# An antibody against a 4Fe-4S single cluster protein

The target is a 4Fe-4S single cluster protein from the Terrabacteria group, possibly one domain of a longer chain. Its binding site combines helices with neighbouring loops and mixes charged and hydrophobic side chains.

Target sequence: MSAGGTALHVDWTRCRGRGLCTELFAERLARDEWGYPIARDGSGTRDVPVLPGERDAAADAVAMCPLQALRLVER

Starting antibody Fv: VH: QVQLVQSGPEVKKPGTSMKISCKASGFSPTVNVVQWVRQARGQRLEWIGWILRSDGETNYAQKFQERVTITRDMSTSTAYMELSSLRSEDTAVYYCAAKTSSGKDGDYWGQGTLVTVSS VL: DIQMTQSPSSLSASVGDRVTITCRASQSIDEYLNWYQQKPGRAPKLLIYAADSLVSGVPSRFSGSGSGTDFTLTISSLQPEDFATYYCQQLYTFPYTFGQGTKLEIK

Structure prediction before any mutation:
């Protein structure tokens, strides 16, 4: 399958571990011991794949991040 | 551009309910979480709660928990806020606000709806 | 709930002045603080998020600083259009409470 799709990008220079994104996008994200988002599949969180059915939850997390540390990227 | 358009002003008697609409228009569906905030004359802004786009789950300030219901209709891009058991201290301008996920760092606010509660 | 206290409640200043408004949280809120401008009869407008990050399109004379409990909004050279009430808001935990506001009047 092509890599044409949505990913959730975490800007680590801005994220401070509030953890709201892991509440809003719980299907894909969990919190580490310091509150920072980690991918549930064990991969890194810099560019987390977002399935089509997950897009609204990822978009909610992007929109509501208090530090604007998240964005959706398209391929 | 997103524009949030709220329903018109209401005058209500104590003990009744009110329900305000907030319609997103322009090039949407990028409007995500819709929040509700109110402001009584001469008072601070007060956060009421929000509704998620993804599943319609809500979060309310505890002060309003027993009296507020926030809903949305995805087919019309409209959110609603209903406040029951109205009292005179609920007289305020009620605002809806939203953000998009499309990379804008600002926010969008409705024009406000004045609700007056008086006997 | 986290209480947000602004100081001063109001002030008057002349065009060109440097103005500083403070906001204090009742507990640490890290950097989870927004600043809003509200003109009479209008909805609030987000100026600054994350305590110090300027919203695109907001004039560069506005700046924010602080973390923890003490925050400031600074207008480096006051303009006539800056007449407004300014509010801080914490986004550390629900409910997302606001300060009582600071009314800025231009002489």
């Amino acid at each position: 399958m092509s890599a044409g799709g949505t990913a959730l990008h975490v800007d680590w220079t801005r994220c401070r571990g509030r953890g709201l994104c892991t509440e809003l996008f719980a299907e894909r994200l969990a919190r580490d011991e310091w509150g920072y988002p980690i991918a549930r599949d064990g991969s890194g969180t810099r560019d987390v794949p977002v399935l089509p059915g997950e897009r609204d939850a990822a978009a909610d997390a992007v929109a509501m991040c208090p530090l604007q540390a998240l964005r959706l990227v398209e391929r | 551009q997103v524009q949030l358009v709220q329903s018109g002003p209401e005058v209500k008697k104590p003990g009744t309910s009110m329900k305000i609409s907030c319609k997103a228009s322009g090039f949407s569906p990028t409007v995500n979480v819709v929040q509700w905030v109110r402001q009584a004359r001469g008072q601070r802004l007060e956060w009421i709660g929000w509704i998620l786009r993804s599943d319609g789950e809500t979060n309310y300030a505890q002060k309003f928990q027993e009296r507020v219901t926030i809903t949305r209709d995805m087919s019309t891009s409209t959110a609603y806020m209903e406040l029951s058991s109205l009292r005179s201290e609920d007289t305020a301008v009620y605002y809806c606000a939203a953000k998009t996920s499309s990379g804008k760092d600002g926010d969008y606010w409705g024009q406000g709806t004045l609700v007056t509660v008086s006997s | 709930d986290i209480q947000m206290t602004q100081s001063p409640s109001s002030l008057s200043a002349s065009v060109g002045d440097r103005v500083t408004i403070t906001c204090r949280a009742s507990q640490s809120i890290d950097e989870y603080l927004n600043w809003y401008q509200q003109k009479p009869g209008r909805a609030p407008k987000l100026l600054i998020y994350a305590a110090d990050s300027l919203v695109s399109g907001v004039p560069s004379r506005f700046s924010g600083s602080g973390s923890g409990t003490d925050f400031t909004l600074t207008i480096s050279s006051l303009q006539p259009e800056d007449f407004a009430t300014y509010y801080c808001q914490q986004l550390y935990t629900f409910p997302y409470t606001f300060g009582q506001g600071t009314k800025l009047e231009i002489k």

Numbering runs sequentially along each chain rather than following an antibody scheme. All structures and binding effects here come from computation, not experiment. Each round mutates the running best, initially the starting design.

## Round 1

Are heavy-chain L52E and S101N with light-chain A50V and T93Y affinity-enhancing, affinity-reducing or affinity-neutral?

Result: Strongly affinity-reducing, by prediction. In the running best, heavy-chain L52 packs against target L24, heavy-chain S101 against target A59 and V62, and light-chain A50 against target L67; light-chain T93 only grazes target R18. The variant has no reliable pose. Placing a charge beside a leucine may be costly, but no mutation is isolated.

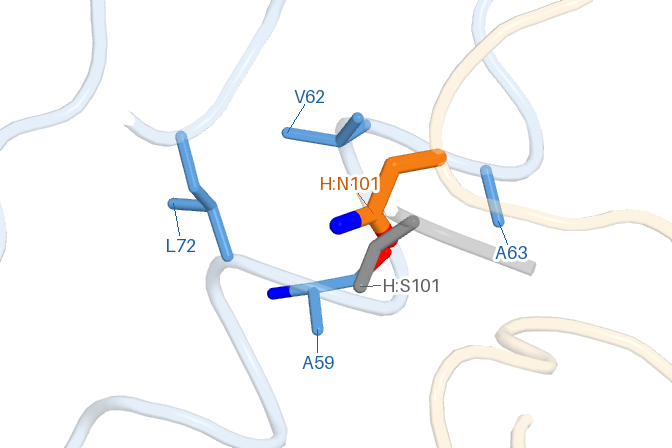
Heavy-chain S101N, overlaid on the earlier pose, near target A59, V62, A63 and L72, with the old side chain gray, the new orange and target residues blue. Dashes in these pictures mark polar contacts in a single prediction; only those that persist from model to model count as bonds in the text.

## Round 2

How do light-chain A50Q and Y92F affect binding strength?

Result: Predicted binding strength decreases sharply. Originally, light-chain A50 in CDR-L2 rests against target L67, and the Y92 backbone in CDR-L3 hydrogen-bonds to target R18. The variant cannot be placed with confidence. Glutamine might crowd the leucine, though either mutation could be responsible.

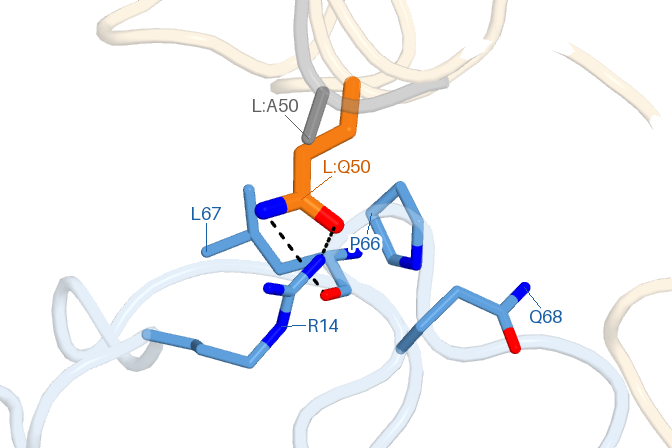
Light-chain A50Q near target R14, P66, L67 and Q68.

## Round 3

Does the light-chain E31W variant outperform the running best?

Result: No, it is predicted to underperform badly. Light-chain E31 in CDR-L1 only brushes target R16 and L67, and the tryptophan variant has no dependable pose. A large, rigid ring may not fit there.

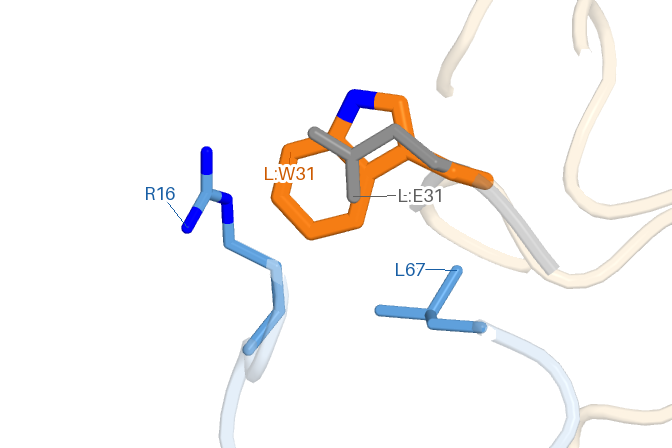
Light-chain E31W near target R16 and L67.

## Round 4

True or false: heavy-chain K99V would boost affinity.

Result: False; predicted affinity goes down. Valine in CDR-H3 packs against target A63 as lysine does, but heavy-chain N32 loses its packing with target D60, and heavy-chain S101 with target A59 and V62. Branching near the backbone may displace these neighbours.

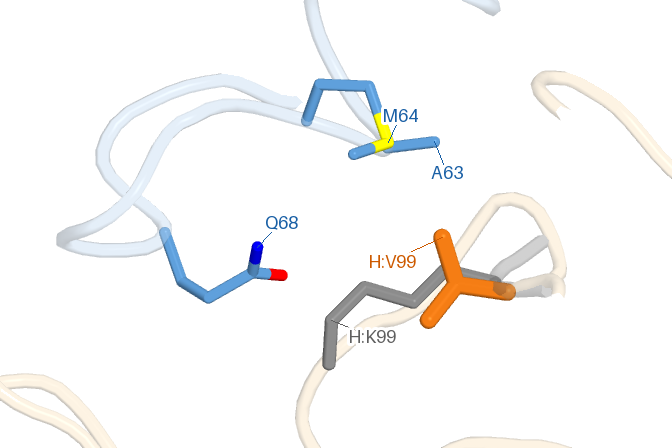
Heavy-chain K99V near target A63, M64 and Q68.

## Round 5

Do heavy-chain E57R and light-chain S53V enhance affinity, reduce it or leave it alone?

Result: They are predicted to enhance it. Heavy-chain E57 in CDR-H2 has no stable contact, whereas arginine hydrogen-bonds to the backbone of target E23. Light-chain S53 grazes target R14, while valine makes no lasting contact. The long, positive arginine is the likelier contributor, though it is not tested alone. Both mutations enter the running best.

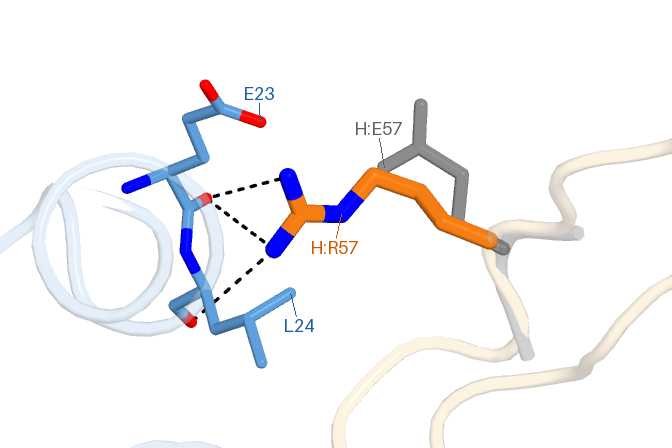
Heavy-chain E57R near target E23 and L24.

## Round 6

What is the impact of light-chain A50T and Y96R on binding strength?

Result: Modelled binding strength falls steeply. Threonine keeps alanine's packing against target L67. Arginine trades tyrosine's hydrogen bond with target R18 for one with the target M64 backbone, and light-chain F94 gains packing on M64. However, light-chain L91 and heavy-chain D105 lose backbone hydrogen bonds to target R18 and Q68 respectively, and light-chain Y49 leaves target L67. Repulsion between the arginines may contribute.

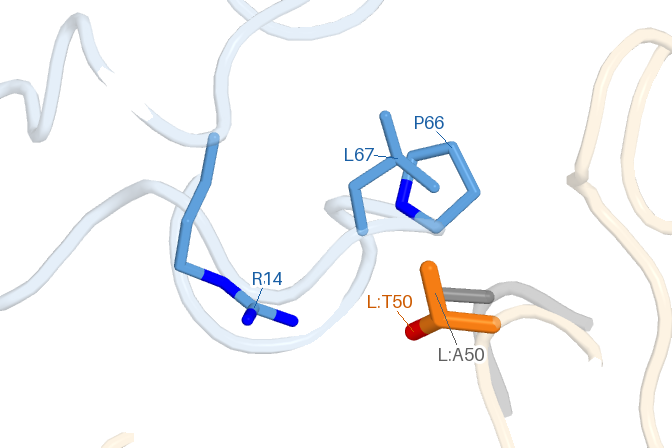
Light-chain A50T near target R14, P66 and L67.

## Round 7

Is it correct that heavy-chain R53H with K99I outperforms the running best?

Result: Incorrect; predicted binding is far weaker. Heavy-chain R53 forms a salt bridge with target D56 and a backbone hydrogen bond to target D60; the shorter, mostly neutral histidine keeps neither. Isoleucine packs against target M64 as well as A63, but heavy-chain N32 and V33 lose packing on target D60. Both mutations may loosen the hold on this acidic helix.

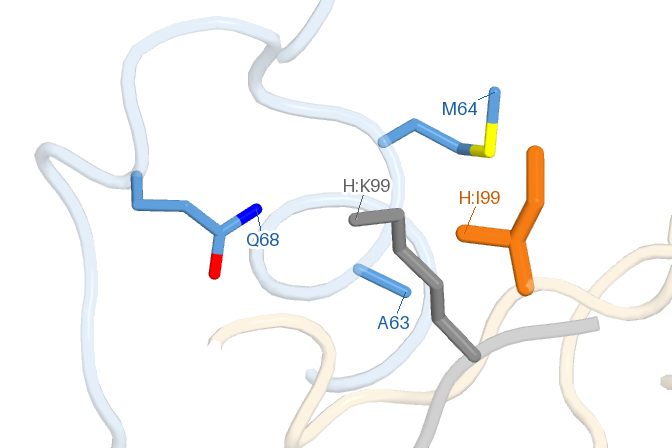
Heavy-chain K99I near target A63, M64 and Q68.

## Round 8

True or false: light-chain Y96F would raise affinity.

Result: False; computed affinity drops greatly. Removing only the hydroxyl in CDR-L3 abolishes the hydrogen bond to target R18, leaving a ring that skims target M64. Light-chain L91 also loses its bond to R18, and light-chain Y49 its packing on target L67. The hydroxyl probably positions R18 for its other partners.

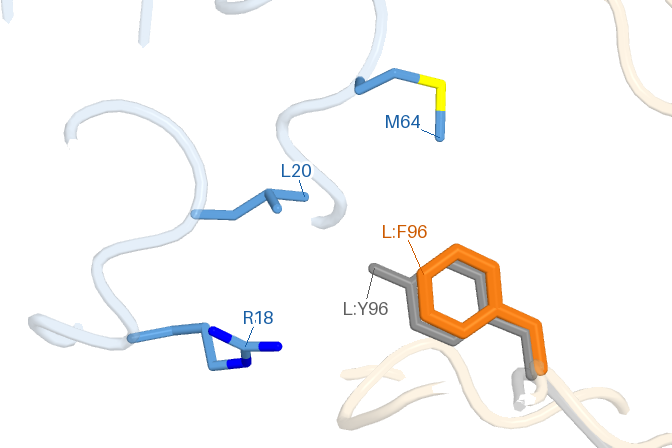
Light-chain Y96F near target R18, L20 and M64.

## Round 9

Are heavy-chain N32G and D105L affinity-enhancing, affinity-reducing or affinity-neutral?

Result: Strongly affinity-reducing in the model. Heavy-chain N32 in CDR-H1 packs against target A59, D60 and A63 and hydrogen-bonds to D60; glycine, lacking a side chain, hardly reaches D60. Leucine loses the backbone bond from heavy-chain D105 to target Q68. Heavy-chain R53 also loses its packing on target D56 and its bond to D60, suggesting that these contacts support one another.

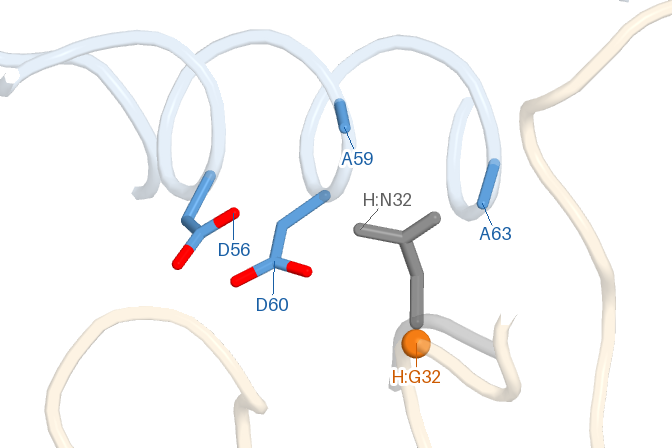
Heavy-chain N32G near target D56, A59, D60 and A63.

## Round 10

How does light-chain T93N affect binding strength?

Result: Predicted binding strength is essentially unaffected. Both small polar residues only graze target R18, so little seems at stake. The running best keeps threonine.

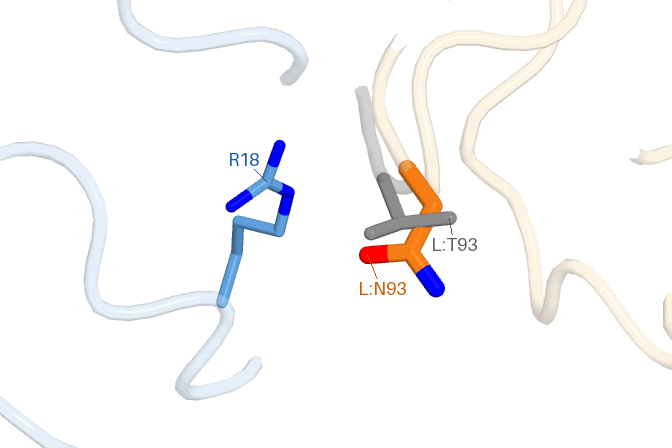
Light-chain T93N near target R18.

## Round 11

Does the heavy-chain K99S variant outperform the running best?

Result: Yes, it is predicted to bind better. Lysine packs against target A63, while serine only brushes A63 and M64. Heavy-chain D105 loses its bond to target Q68, and light-chain Y49 its packing on target L67, so the contacts do not explain the gain. A small polar residue may fit more easily than lysine or the branched alternatives. K99S is carried forward.

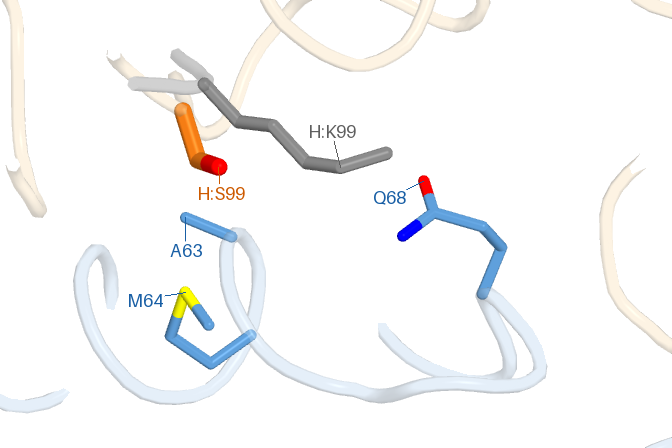
Heavy-chain K99S near target A63, M64 and Q68.

## Round 12

True or false: heavy-chain S99G with light-chain E31Q, Y92F and F94L would boost affinity.

Result: False; predicted affinity goes far down. In the running best, light-chain E31 now forms a salt bridge with target R16 and packs against target L67; neutral glutamine only skims both, although light-chain D30 takes up the bridge. Light-chain F92 keeps the backbone bond to target R18. Glycine and leucine lose faint contacts with target M64 and L20 respectively, and heavy-chain N32 and S101 lose some helix packing. The cost cannot be assigned to one mutation.

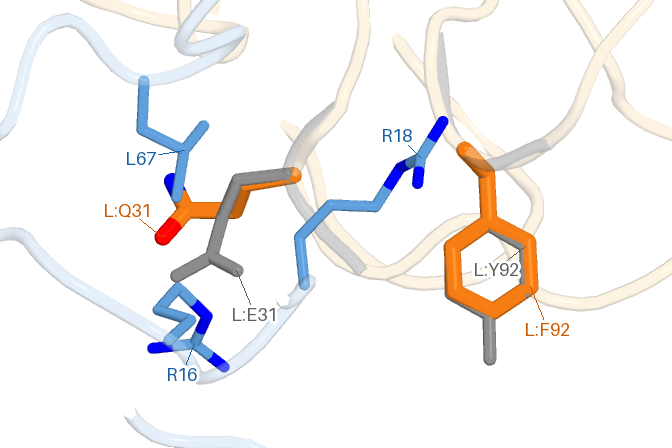
Light-chain E31Q and Y92F near target R16, R18 and L67.

## Round 13

Do heavy-chain S28T and light-chain E31I, V53S and Y92D enhance affinity, reduce it or leave it alone?

Result: Together they enhance predicted affinity. Isoleucine packs against target R16 and L67, while light-chain D30 inherits the salt bridge to R16. Light-chain D92 keeps the backbone bond to target R18 and adds negative charge nearby, which may help. Heavy-chain T28 makes no steady contact, and the restored light-chain S53 grazes target R14 as valine does. All four enter the running best, with no individual credit established.

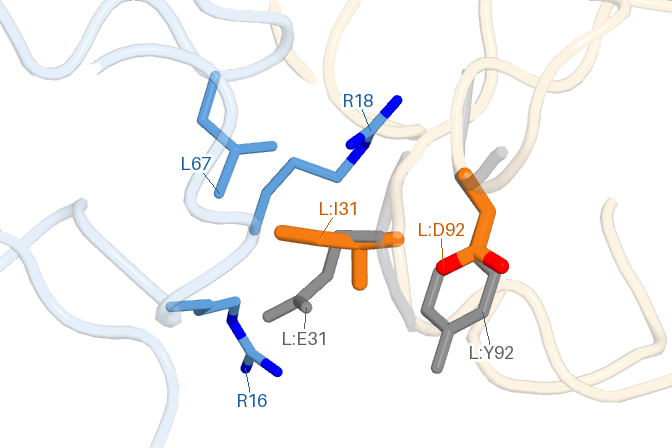
Light-chain E31I and Y92D near target R16, R18 and L67.

## Round 14

What is the impact of light-chain I31F, S53G, L91M and D92E on binding strength?

Result: Computed binding strength decreases greatly. Phenylalanine keeps target R16 but loses L67, methionine loses packing on target P66, and glycine no longer brushes target R14. Light-chain F94 also leaves target L20. The backbone bonds from light-chain positions 91 and 92 to target R18 survive, pointing to poorer hydrophobic fit as a possible cause.

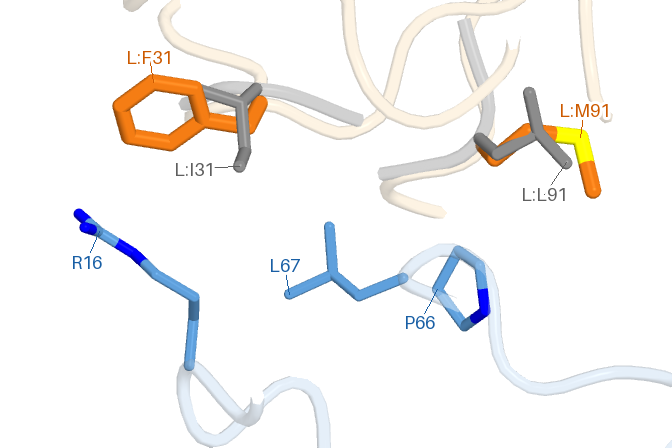
Light-chain L91M and I31F near target R16, P66 and L67.

## Round 15

Is it correct that heavy-chain S101D with light-chain L91Q outperforms the running best?

Result: Incorrect; predicted performance is on par. Aspartate gains a salt bridge with target R55 and keeps A59, but loses V62. Glutamine retains the backbone bond to target R18 but gives up target P66, which heavy-chain K104 now packs against. Gains and losses may cancel, and neither mutation is kept.

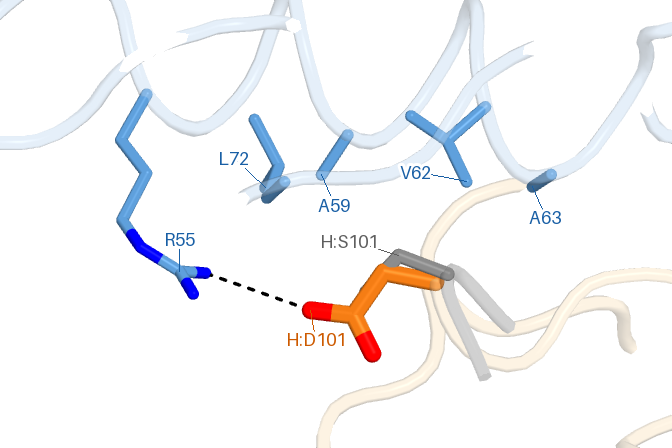
Heavy-chain S101D near target R55, A59, V62, A63 and L72.

## Round 16

True or false: light-chain D30S would raise affinity.

Result: False; modelled affinity stays about level. Serine loses the salt bridge to target R16 and makes no lasting contact. The bridge apparently adds little, perhaps because water competes for both charges. Aspartate stays in the running best.

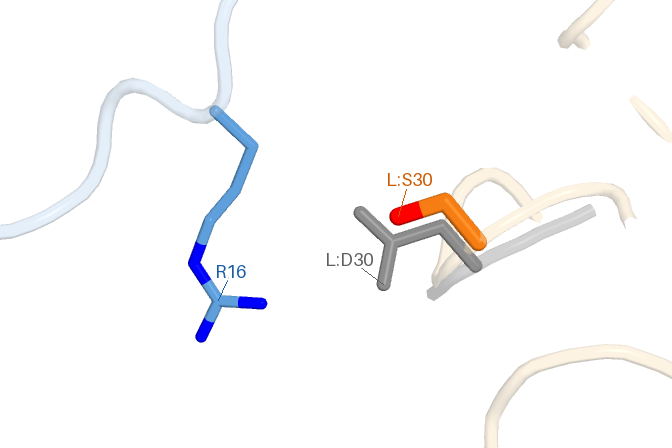
Light-chain D30S near target R16.

## Round 17

Are heavy-chain T100S and light-chain D30E affinity-enhancing, affinity-reducing or affinity-neutral?

Result: Affinity-reducing, by prediction. Serine, like threonine, only skims target A63. Glutamate loses the salt bridge to target R16, and heavy-chain S101 loses packing on target V62. Since D30S shows the bridge to be dispensable, a shifted CDR-H3 or an awkward glutamate may be responsible.

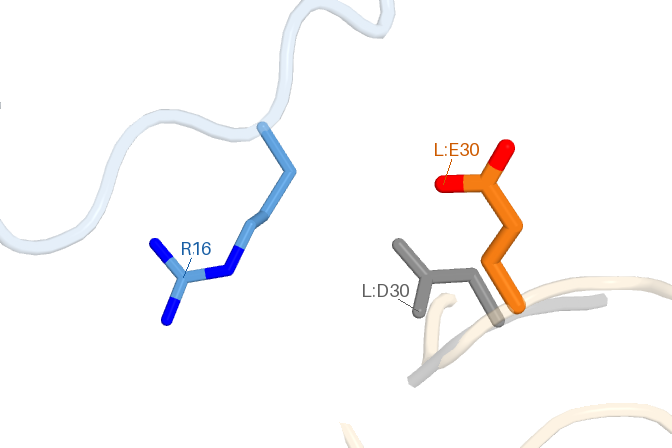
Light-chain D30E near target R16.

## What this target wants

The best design comes from round 13 and carries heavy-chain S28T, E57R and K99S with light-chain E31I and Y92D. It is predicted to bind far better than the start, with a confidently modelled interface.

Final sequence: VH: QVQLVQSGPEVKKPGTSMKISCKASGFTPTVNVVQWVRQARGQRLEWIGWILRSDGRTNYAQKFQERVTITRDMSTSTAYMELSSLRSEDTAVYYCAASTSSGKDGDYWGQGTLVTVSS VL: DIQMTQSPSSLSASVGDRVTITCRASQSIDIYLNWYQQKPGRAPKLLIYAADSLVSGVPSRFSGSGSGTDFTLTISSLQPEDFATYYCQQLDTFPYTFGQGTKLEIK

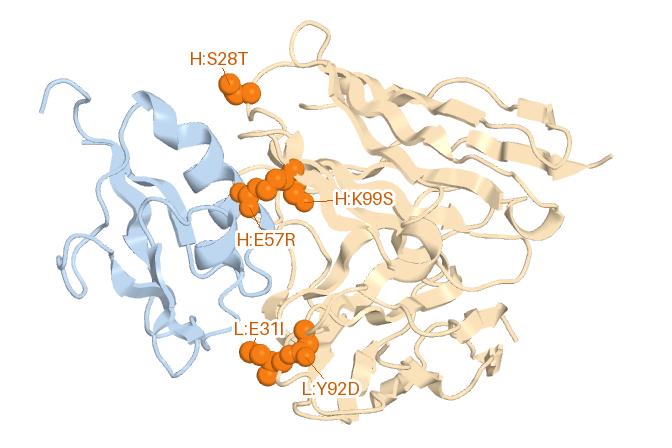
The final complex, with the target pale blue, the binder pale orange and side chains differing from the start as orange spheres.

Along the target helices, the predictions favor polar partners for target D56 and D60: heavy-chain N32, R53 and S54. Heavy-chain V33 and L52 cover target M64 and L24, heavy-chain R57 reaches the target E23 backbone, and a small serine suits heavy-chain position 99 beside target A63.

At the target loops, they favor hydrogen bonds to target R18 from the light-chain Y96 hydroxyl and the backbones of light-chain positions 91 and 92. Light-chain I31, Y32, Y49, A50 and L91 supply hydrophobic packing around target P66 and L67. Light-chain positions 30 and 93 tolerate the small polar replacements tried.

The predictions disfavor removing the light-chain Y96 hydroxyl, tryptophan at light-chain position 31 and valine at heavy-chain position 99. Enlarging light-chain A50 or replacing heavy-chain N32 or R53 also looks risky, although that evidence comes only from combined mutations.